The target is a phage protein from Bacteroidota.

Target sequence: MKTNTFENIFDAYQLVSGAKIKSKNHDEIYELGAYDGNKRGYTLYAFEDGIRFDDFSVIISEYELMNNYQIEKAKVTQKLAA

Starting binder sequence: MERERKREKERLIERLIDRLMREVEGNPELRRKLKRYKRFLKKASPEALEEFLEKLVEEIVEAGGSPELFEIAAEVVEKVRALEQ

This is the structural model for those sequences.
Amino acid sequence: MKTNTFENIFDAYQLVSGAKIKSKNHDEIYELGAYDGNKRGYTLYAFEDGIRFDDFSVIISEYELMNNYQIEKAKVTQKLAA
Amino acid sequence: MERERKREKERLIERLIDRLMREVEGNPELRRKLKRYKRFLKKASPEALEEFLEKLVEEIVEAGGSPELFEIAAEVVEKVRALEQ
């Protein structure tokens, strides 16, 4: 099993729906949802053991995402490493 | 030490979830939600814990739970903050 790697968020283009988001200082993981224009932030769904909790989410501003969170790096298709 | 603080945080959250479970004994949907989210809540930052607990308690109070649960949850969040300082 391969572990995901996370990188700092510098650019809104990195904020792709479905990407995993990690808090910098804690073990919480989220799945990135849609931008909510009325609340001026992104929906982050709680994520645990491969499961997104559809009714357990928060709205987080782009500014806070860039300062306090990291996003999973884009994956390249590759065969299983030995 | 850090391992002991983490265990104490988890015990505080476990006890809070048990208290909330008693408030929703007759509500299978809320009970399933509490059981499902417990593991995530044990890992969450104090800020996330506060936000998610506020949502959970609001749902419970709307379903007939005691309003004092807001204070109980807030007290747990403050204890968790103290553990992490």
């Amino acid at each position: 099993m391969k572990t995901n790697t996370f990188e700092n968020i510098f650019d809104a283009y990195q904020l792709v729906s479905g990407a995993k988001i990690k808090s910098k200082n804690h073990d919480e993981i989220y799945e990135l949802g849609a931008y909510d224009g009325n609340k001026r932030g992104y929906t982050l769904y709680a994520f645990e053991d491969g499961i997104r909790f559809d009714d357990f989410s928060v709205i987080i501003s782009e500014y806070e995402l860039m300062n306090n969170y990291q996003i999973e790096k884009a994956k390249v298709t590759q065969k299983l490493a030995a | 030490m850090e391992r002991e603080r983490k265990r104490e945080k988890e015990r505080l959250i476990e006890r809070l979830i048990d208290r909330l479970m008693r408030e929703v004994e007759g509500n299978p949907e809320l009970r399933r939600k509490l059981k499902r989210y417990k593991r995530f809540l044990k890992k969450a930052s104090p800020e996330a814990l506060e936000e998610f607990l506020e949502k959970l308690v609001e749902e419970i109070v709307e379903a007939g739970g005691s309003p004092e649960l807001f204070e109980i949850a807030a007290e747990v969040v403050e204890k968790v903050r103290a553990l992490e300082q």

All structures and outcomes here come from computation, and none has been measured in an experiment.

## Trial 1: positions 39, 40, 43 and 44

Predicted binding after R39K, F40L, K43R and A44L is worse than that of the baseline, the best design so far, which here is the starting binder. In the baseline, the binder's Phe40 rests against target Glu28, Tyr30, Ala46 and Phe56, while its helix 2 neighbours Arg39 and Lys43 both form salt bridges to target Glu48. The variant has no reliable placement on the target, so the loss cannot be traced to any one change.

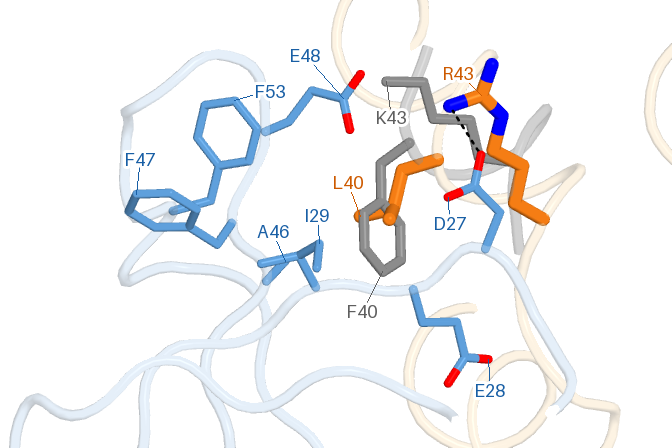
F40L and K43R near target Glu28, Ala46 and Glu48, with old side chains in gray, new ones in orange and target residues in blue. Dashes in these pictures mark polar contacts in a single prediction; some don't hold up in repeat predictions, and the text doesn't count them.

## Trial 2: positions 48 and 52

Next to the baseline, the variant with A48H and F52S is predicted to bind worse. On the binder's helix 3, Ala48 only grazes the target, whereas Phe52 lies across target Tyr30, Phe56, Ser57 and Val58. A small, polar serine would probably leave that largely hydrophobic patch uncovered, though the new complex is too uncertain to confirm this.

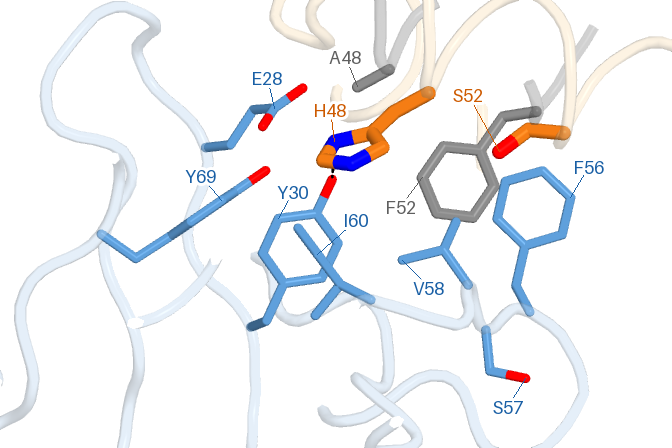
F52S and A48H beside target Glu28, Tyr30, Phe56 and Val58.

## Trial 3: positions 33, 37, 43 and 56

In terms of predicted binding, the set K33L, Y37T, K43L and L56V is a step backward from the baseline. Binder Lys33 and Lys43 pair with target Asp55 and Glu48 respectively, and binder Tyr37 and Leu56 both touch target Phe56. Removing the charges and shortening the packing side chains could each be costly, but no dependable structure emerges to tell them apart.

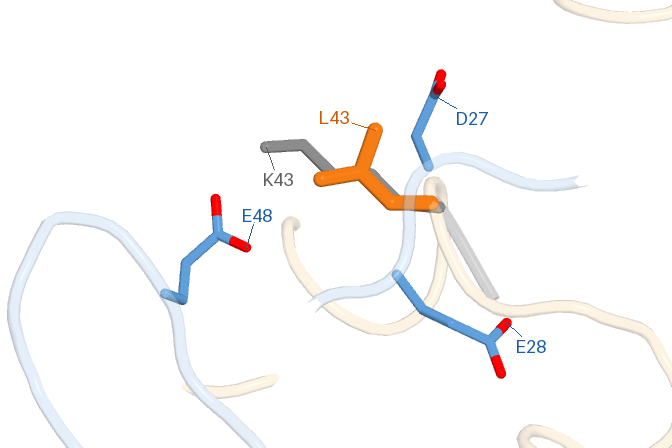
K43L, overlaid on the baseline pose, near target Asp27, Glu28 and Glu48.

## Trial 4: position 52

According to the structural model, F52L leaves binding about the same. Leucine keeps the contacts with target Phe56, Ser57 and Val58 but gives up Tyr30. Elsewhere, binder Glu51 gains a hydrogen bond to the backbone of target Ile59, while binder Phe40 leaves target Phe56 and binder Ser45 loses a hydrogen bond to target Glu28. An aromatic ring thus seems dispensable at position 52, though the change is not adopted.

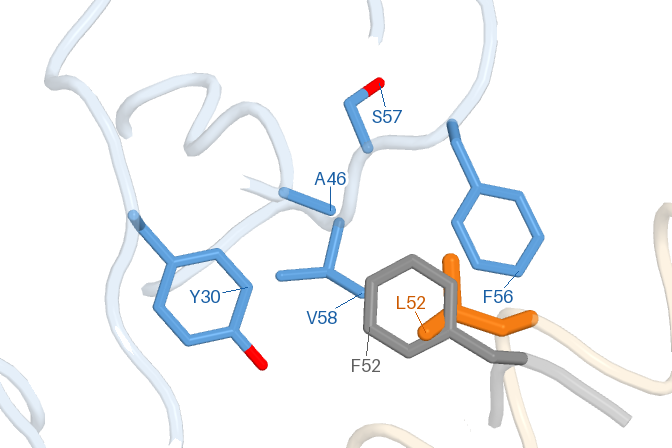
F52L among target Tyr30, Ala46, Phe56, Ser57 and Val58.

## Trial 5: position 37

The result for the Y37K variant is that it is expected to bind better. The binder's Tyr37 sits against target Phe53 and Phe56 and hydrogen-bonds to Asp55. Lysine still touches both rings and turns the polar contact into a salt bridge, which probably explains the gain: a hydrocarbon stem with a charged tip suits an aromatic patch edged by an acid. The gain comes even though binder Glu59 now lies near the like-charged target Asp55. Y37K enters the baseline.

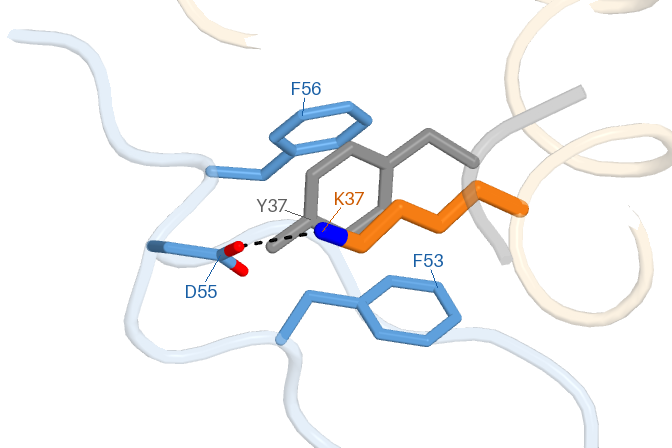
Y37K beside target Phe53, Asp55 and Phe56.

## Trial 6: positions 39, 40, 43 and 52

Together, R39Q, F40M, K43R and F52D are predicted to weaken binding greatly. Glutamine lacks the charge that pairs binder Arg39 with target Asp49, and aspartate brings a negative charge to where binder Phe52 covers target Tyr30, Phe56 and Val58. Burying a carboxylate is generally expensive, but without a trustworthy pose this is only a likely cause.

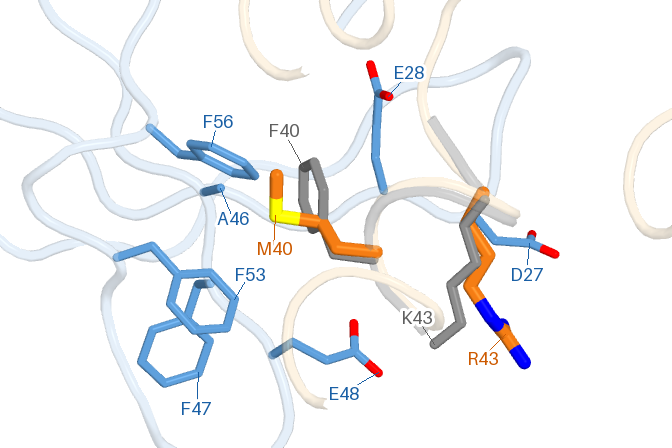
F40M and K43R, overlaid on the baseline pose, near target Asp27, Glu28, Ala46 and Glu48.

## Trial 7: positions 39, 41, 43 and 52

Computed binding after R39V, L41R, K43I and F52I is far worse than that of the baseline. Hydrophobic residues replace the binder's partners for target Asp49 and Glu48, while a charged arginine replaces the leucine that leans on target Phe56. This appears to reverse the chemistry helix 2 needs, although the variant's own contacts cannot be established.

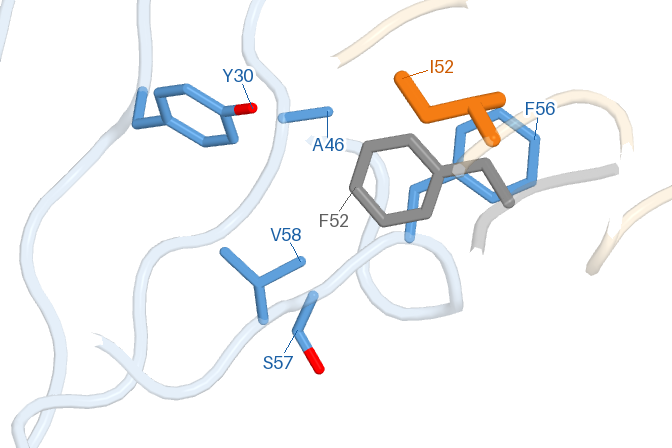
F52I, overlaid on the baseline pose, among target Tyr30, Phe56 and Val58.

## Trial 8: position 52

Next to the baseline, the F52W variant is expected to bind far worse. Binder Phe52 fits among target Tyr30, Ala46, Phe56, Ser57 and Val58, and with tryptophan there the binder no longer docks convincingly. Since leucine is tolerated, the double ring is probably too large or awkwardly shaped. Being hydrophobic does not seem to be enough.

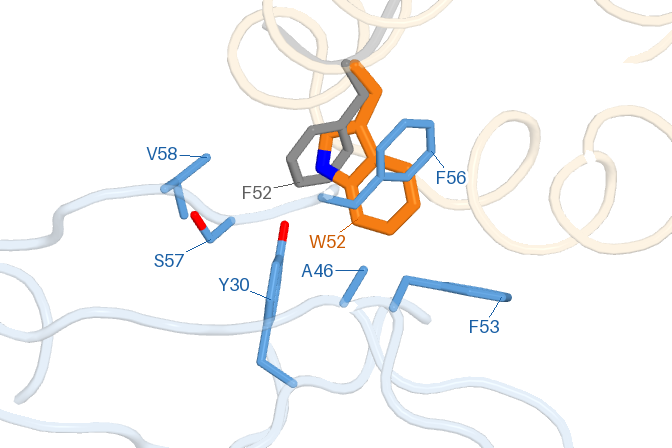
F52W, overlaid on the baseline pose, among target Tyr30, Ala46, Phe56 and Val58.

## Trial 9: positions 6, 37, 40 and 52

In terms of modelled binding, K6L, K37R, F40K and F52V together are a long step backward. K6L removes helix 1's salt bridge to target Asp27, F40K puts a charge where a ring meets target Tyr30 and Ala46, and valine offers less reach at position 52. Any of these could contribute, and the variant's position on the target is unresolved.

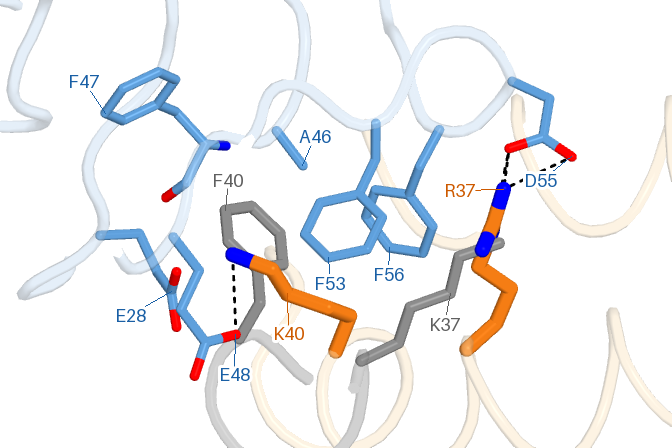
F40K and K37R near target Ala46, Glu48, Phe53, Asp55 and Phe56.

## Trial 10: positions 36, 39, 51 and 52

According to the structural model, combining R36N, R39A, E51D and F52E sharply decreases binding. The binder loses Arg39's pairing with target Asp49 and gains an acid in place of the ring on target Phe56 and Val58. No credible arrangement is found, plausibly because a more negative binder is a poor match for a site ringed with acids.

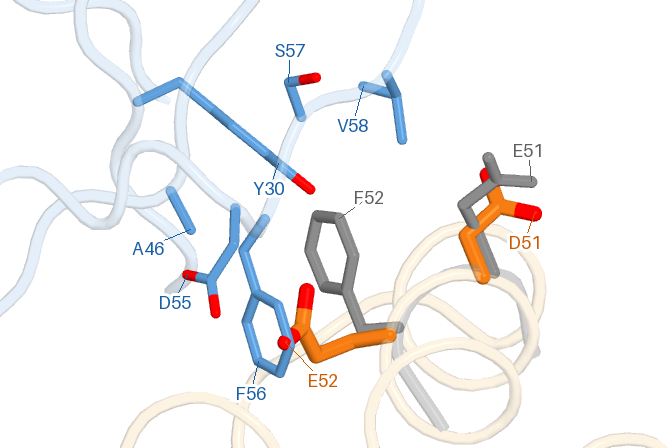
F52E and E51D, overlaid on the baseline pose, near target Tyr30, Asp55, Phe56 and Val58.

## Trial 11: positions 37, 46, 51 and 52

For the variant with K37Y, P46E, E51W and F52V, the prediction is much poorer binding. K37Y undoes the salt bridge that position makes to target Asp55. E51W and F52V reshape two binder residues lying on target Val58, while binder Pro46 only skims target His26. The complex is poorly defined, and only the reversion is already known to be unfavourable in the predictions.

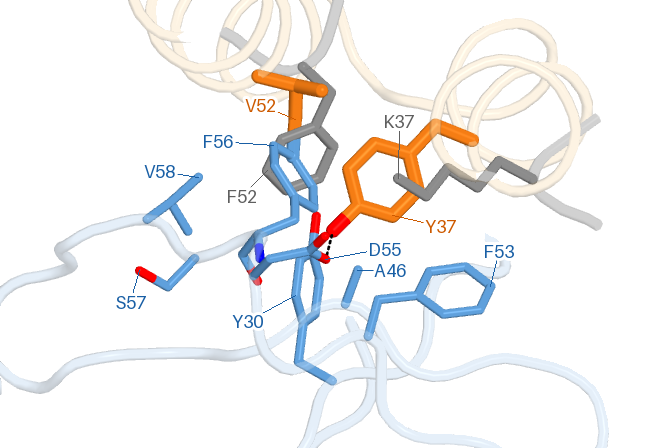
K37Y and F52V near target Tyr30, Phe53, Asp55, Phe56 and Val58.

## Trial 12: position 43

K43S is predicted to weaken binding severely. Binder Lys43 runs along target Asp27 and forms a salt bridge with target Glu48. Serine has neither the length nor the charge to do the same, and this change alone leaves the binder without a settled placement. Lys43 therefore looks like an anchor of the interface.

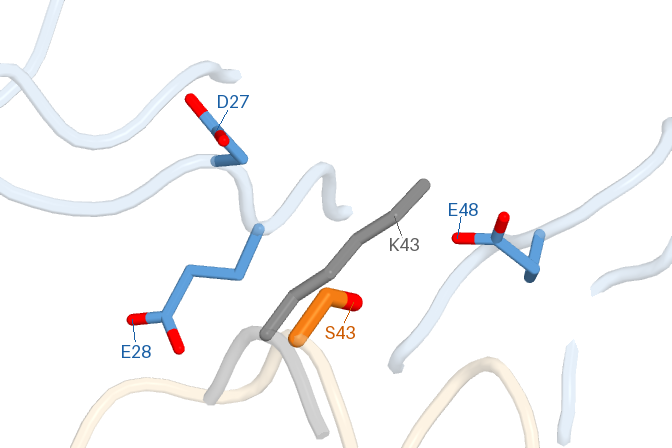
K43S, overlaid on the baseline pose, near target Asp27, Glu28 and Glu48.

## Trial 13: positions 36, 37, 40 and 43

Expected binding after R36M, K37F, F40Y and K43L is far below that of the baseline. Helix 2 loses three positive charges, including the lysines paired with target Asp55 and Glu48. Hydrophobic replacements apparently cannot make up for them. With no reliable structure, the effect of the added hydroxyl at binder position 40 is unknown.

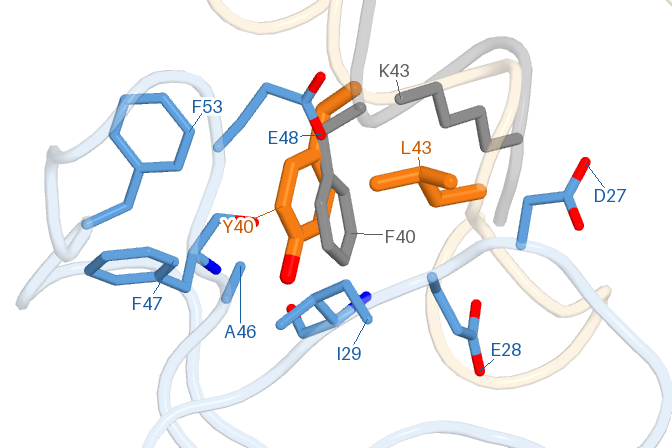
F40Y and K43L, overlaid on the baseline pose, near target Asp27, Glu28, Ala46 and Glu48.

## Trial 14: positions 39 and 54

Next to the baseline, the variant with R39K and E54P is predicted to bind far better. Binder Arg39 touches target Glu48 but, in this baseline, forms a salt bridge only with Asp49. Lysine lies against both acids and pairs with both. Binder Phe40 also regains target Phe56, while binder Phe52 loses target Ala46.

The lysine is the more visible explanation, as position 54 has no lasting target contact before or after. However, a proline can reshape helix 3, and this one also removes a negative charge, so the credit cannot be divided. Both changes join the baseline.

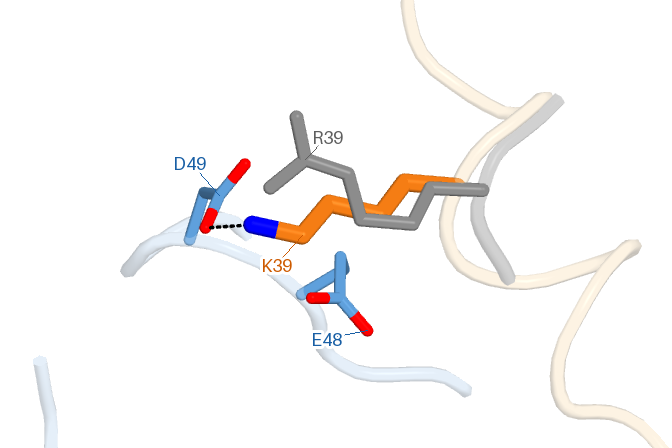
R39K beside target Glu48 and Asp49.

## Trial 15: positions 40, 48, 52 and 55

In terms of predicted binding, the set F40V, A48L, F52L and K55L is a large step backward. Binder Val40 touches target Phe53 but misses Glu28 and Tyr30, which phenylalanine reaches. Binder Leu48 meets target Tyr30 as Leu52 leaves it, and Leu55 trades a hydrogen bond to the backbone of target Ser57 for contact with Phe56. Losing the ring at position 40 is a plausible cause, though it is not tested alone.

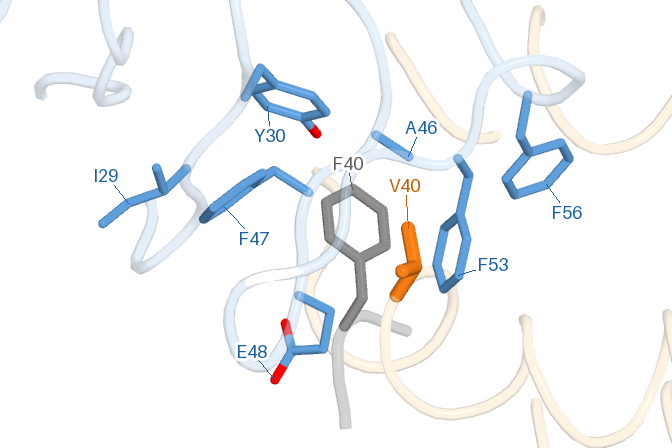
F40V among target Tyr30, Ala46, Glu48, Phe53 and Phe56.

## Trial 16: positions 38, 42, 48 and 52

According to the structural model, K38I, K42Q, A48H and F52L together greatly decrease binding. Binder positions 38 and 42 make no consistent target contact. The new His48 hydrogen-bonds to target Glu28, Tyr30 and Tyr69 and also reaches Val58 and Ile60. Meanwhile, binder Phe40 loses target Glu48 and Phe56, and binder Lys6 loses its salt bridge to target Asp27. The contacts do not readily explain so large a drop.

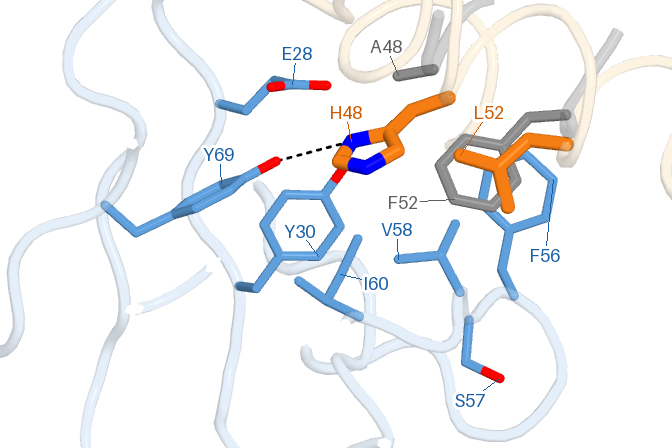
F52L and A48H near target Glu28, Tyr30, Val58, Ile60 and Tyr69.

## Trial 17: positions 48, 50, 52 and 55

For the variant with A48S, E50K, F52L and K55L, the prediction is better binding. Binder Ser48 hydrogen-bonds to target Glu28 and Tyr30, which alanine merely brushes. Binder Leu52 and Leu55 both rest on target Phe56, and binder Lys33 regains its salt bridge to target Asp55, although binder Phe40 and Lys43 lose some packing.

Serine may suit its site by offering a polar partner with little bulk, and Lys50, despite having no stable contact, may help through overall charge. Neither effect is isolated, and all four changes pass into the baseline.

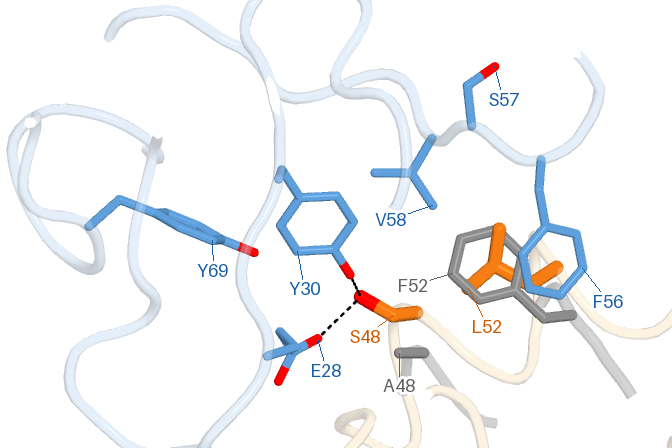
F52L and A48S near target Glu28, Tyr30, Phe56 and Val58.

## Trial 18: positions 1, 16, 36 and 51

Together, M1S, L16F, R36A and E51K are predicted to strengthen binding. Binder Ala36 settles against target Phe53, which arginine hardly touches in the baseline. Binder Lys51 stays on target Val58 but gives up glutamate's hydrogen bond to the Ile59 backbone. Binder Phe40 recovers target Glu48, binder Lys6 loses target Asp27, and positions 1 and 16 make no persistent contact. Closer packing of helix 2 may account for the gain, but no single change can be credited. All four are kept.

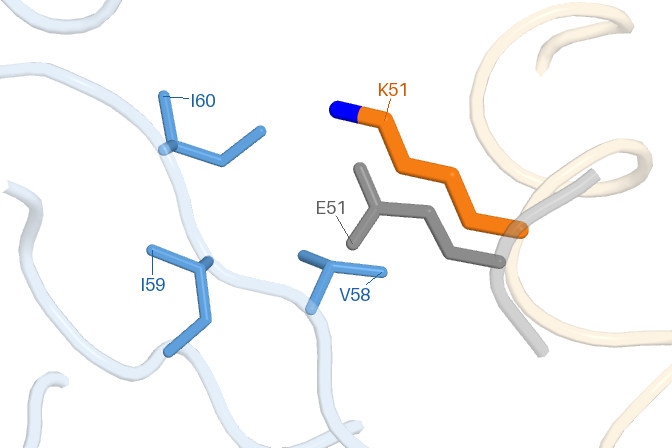
E51K beside target Val58, Ile59 and Ile60.

## The resulting design

The best design overall comes from trial 18 and is predicted to bind far better than the starting binder. It carries M1S, L16F, R36A, Y37K, R39K, A48S, E50K, E51K, F52L, E54P and K55L.

Final binder sequence: SERERKREKERLIERFIDRLMREVEGNPELRRKLKAKKKFLKKASPESLKKLLPLLVEEIVEAGGSPELFEIAAEVVEKVRALEQ

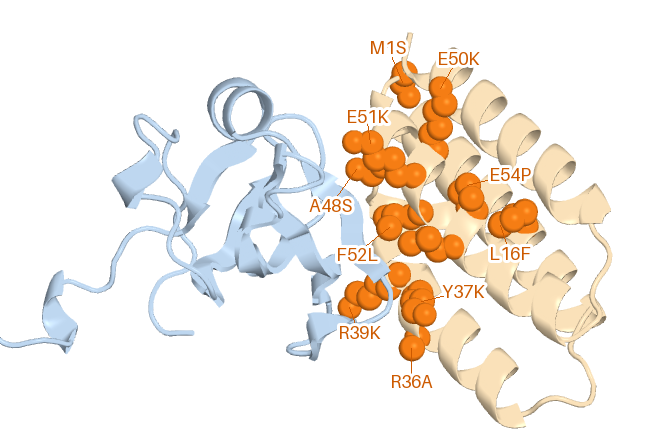
The final complex, with the target in pale blue, the binder in pale orange and side chains that differ from the start as orange spheres.

## What this target wants

The predictions favor a binder that covers the hydrophobic face of the target's strands and meets the surrounding acids with lysines. On the binder's helix 2, Lys33 and Lys37 pair with target Asp55, Lys39 with target Glu48 and Asp49, and Lys43 with target Glu48. The evidence is clearest at positions 37 and 43, each changed on its own.

For packing, they favor binder Phe40 over target Tyr30 and Ala46, and leucines at binder positions 41, 52, 55 and 56 around target Phe56. Phenylalanine does about as well as leucine at 52. Small residues appear to suit the edges, with binder Ala36 on target Phe53 and binder Ser48 bonded to target Glu28 and Tyr30, though both arrive alongside other changes.

The predictions argue most directly against serine at binder position 43 and tryptophan at 52. Combined changes also suggest avoiding any replacement of Phe40 or Lys43, the loss of positive charges that pair with target acids, and small polar, acidic or beta-branched side chains at 52.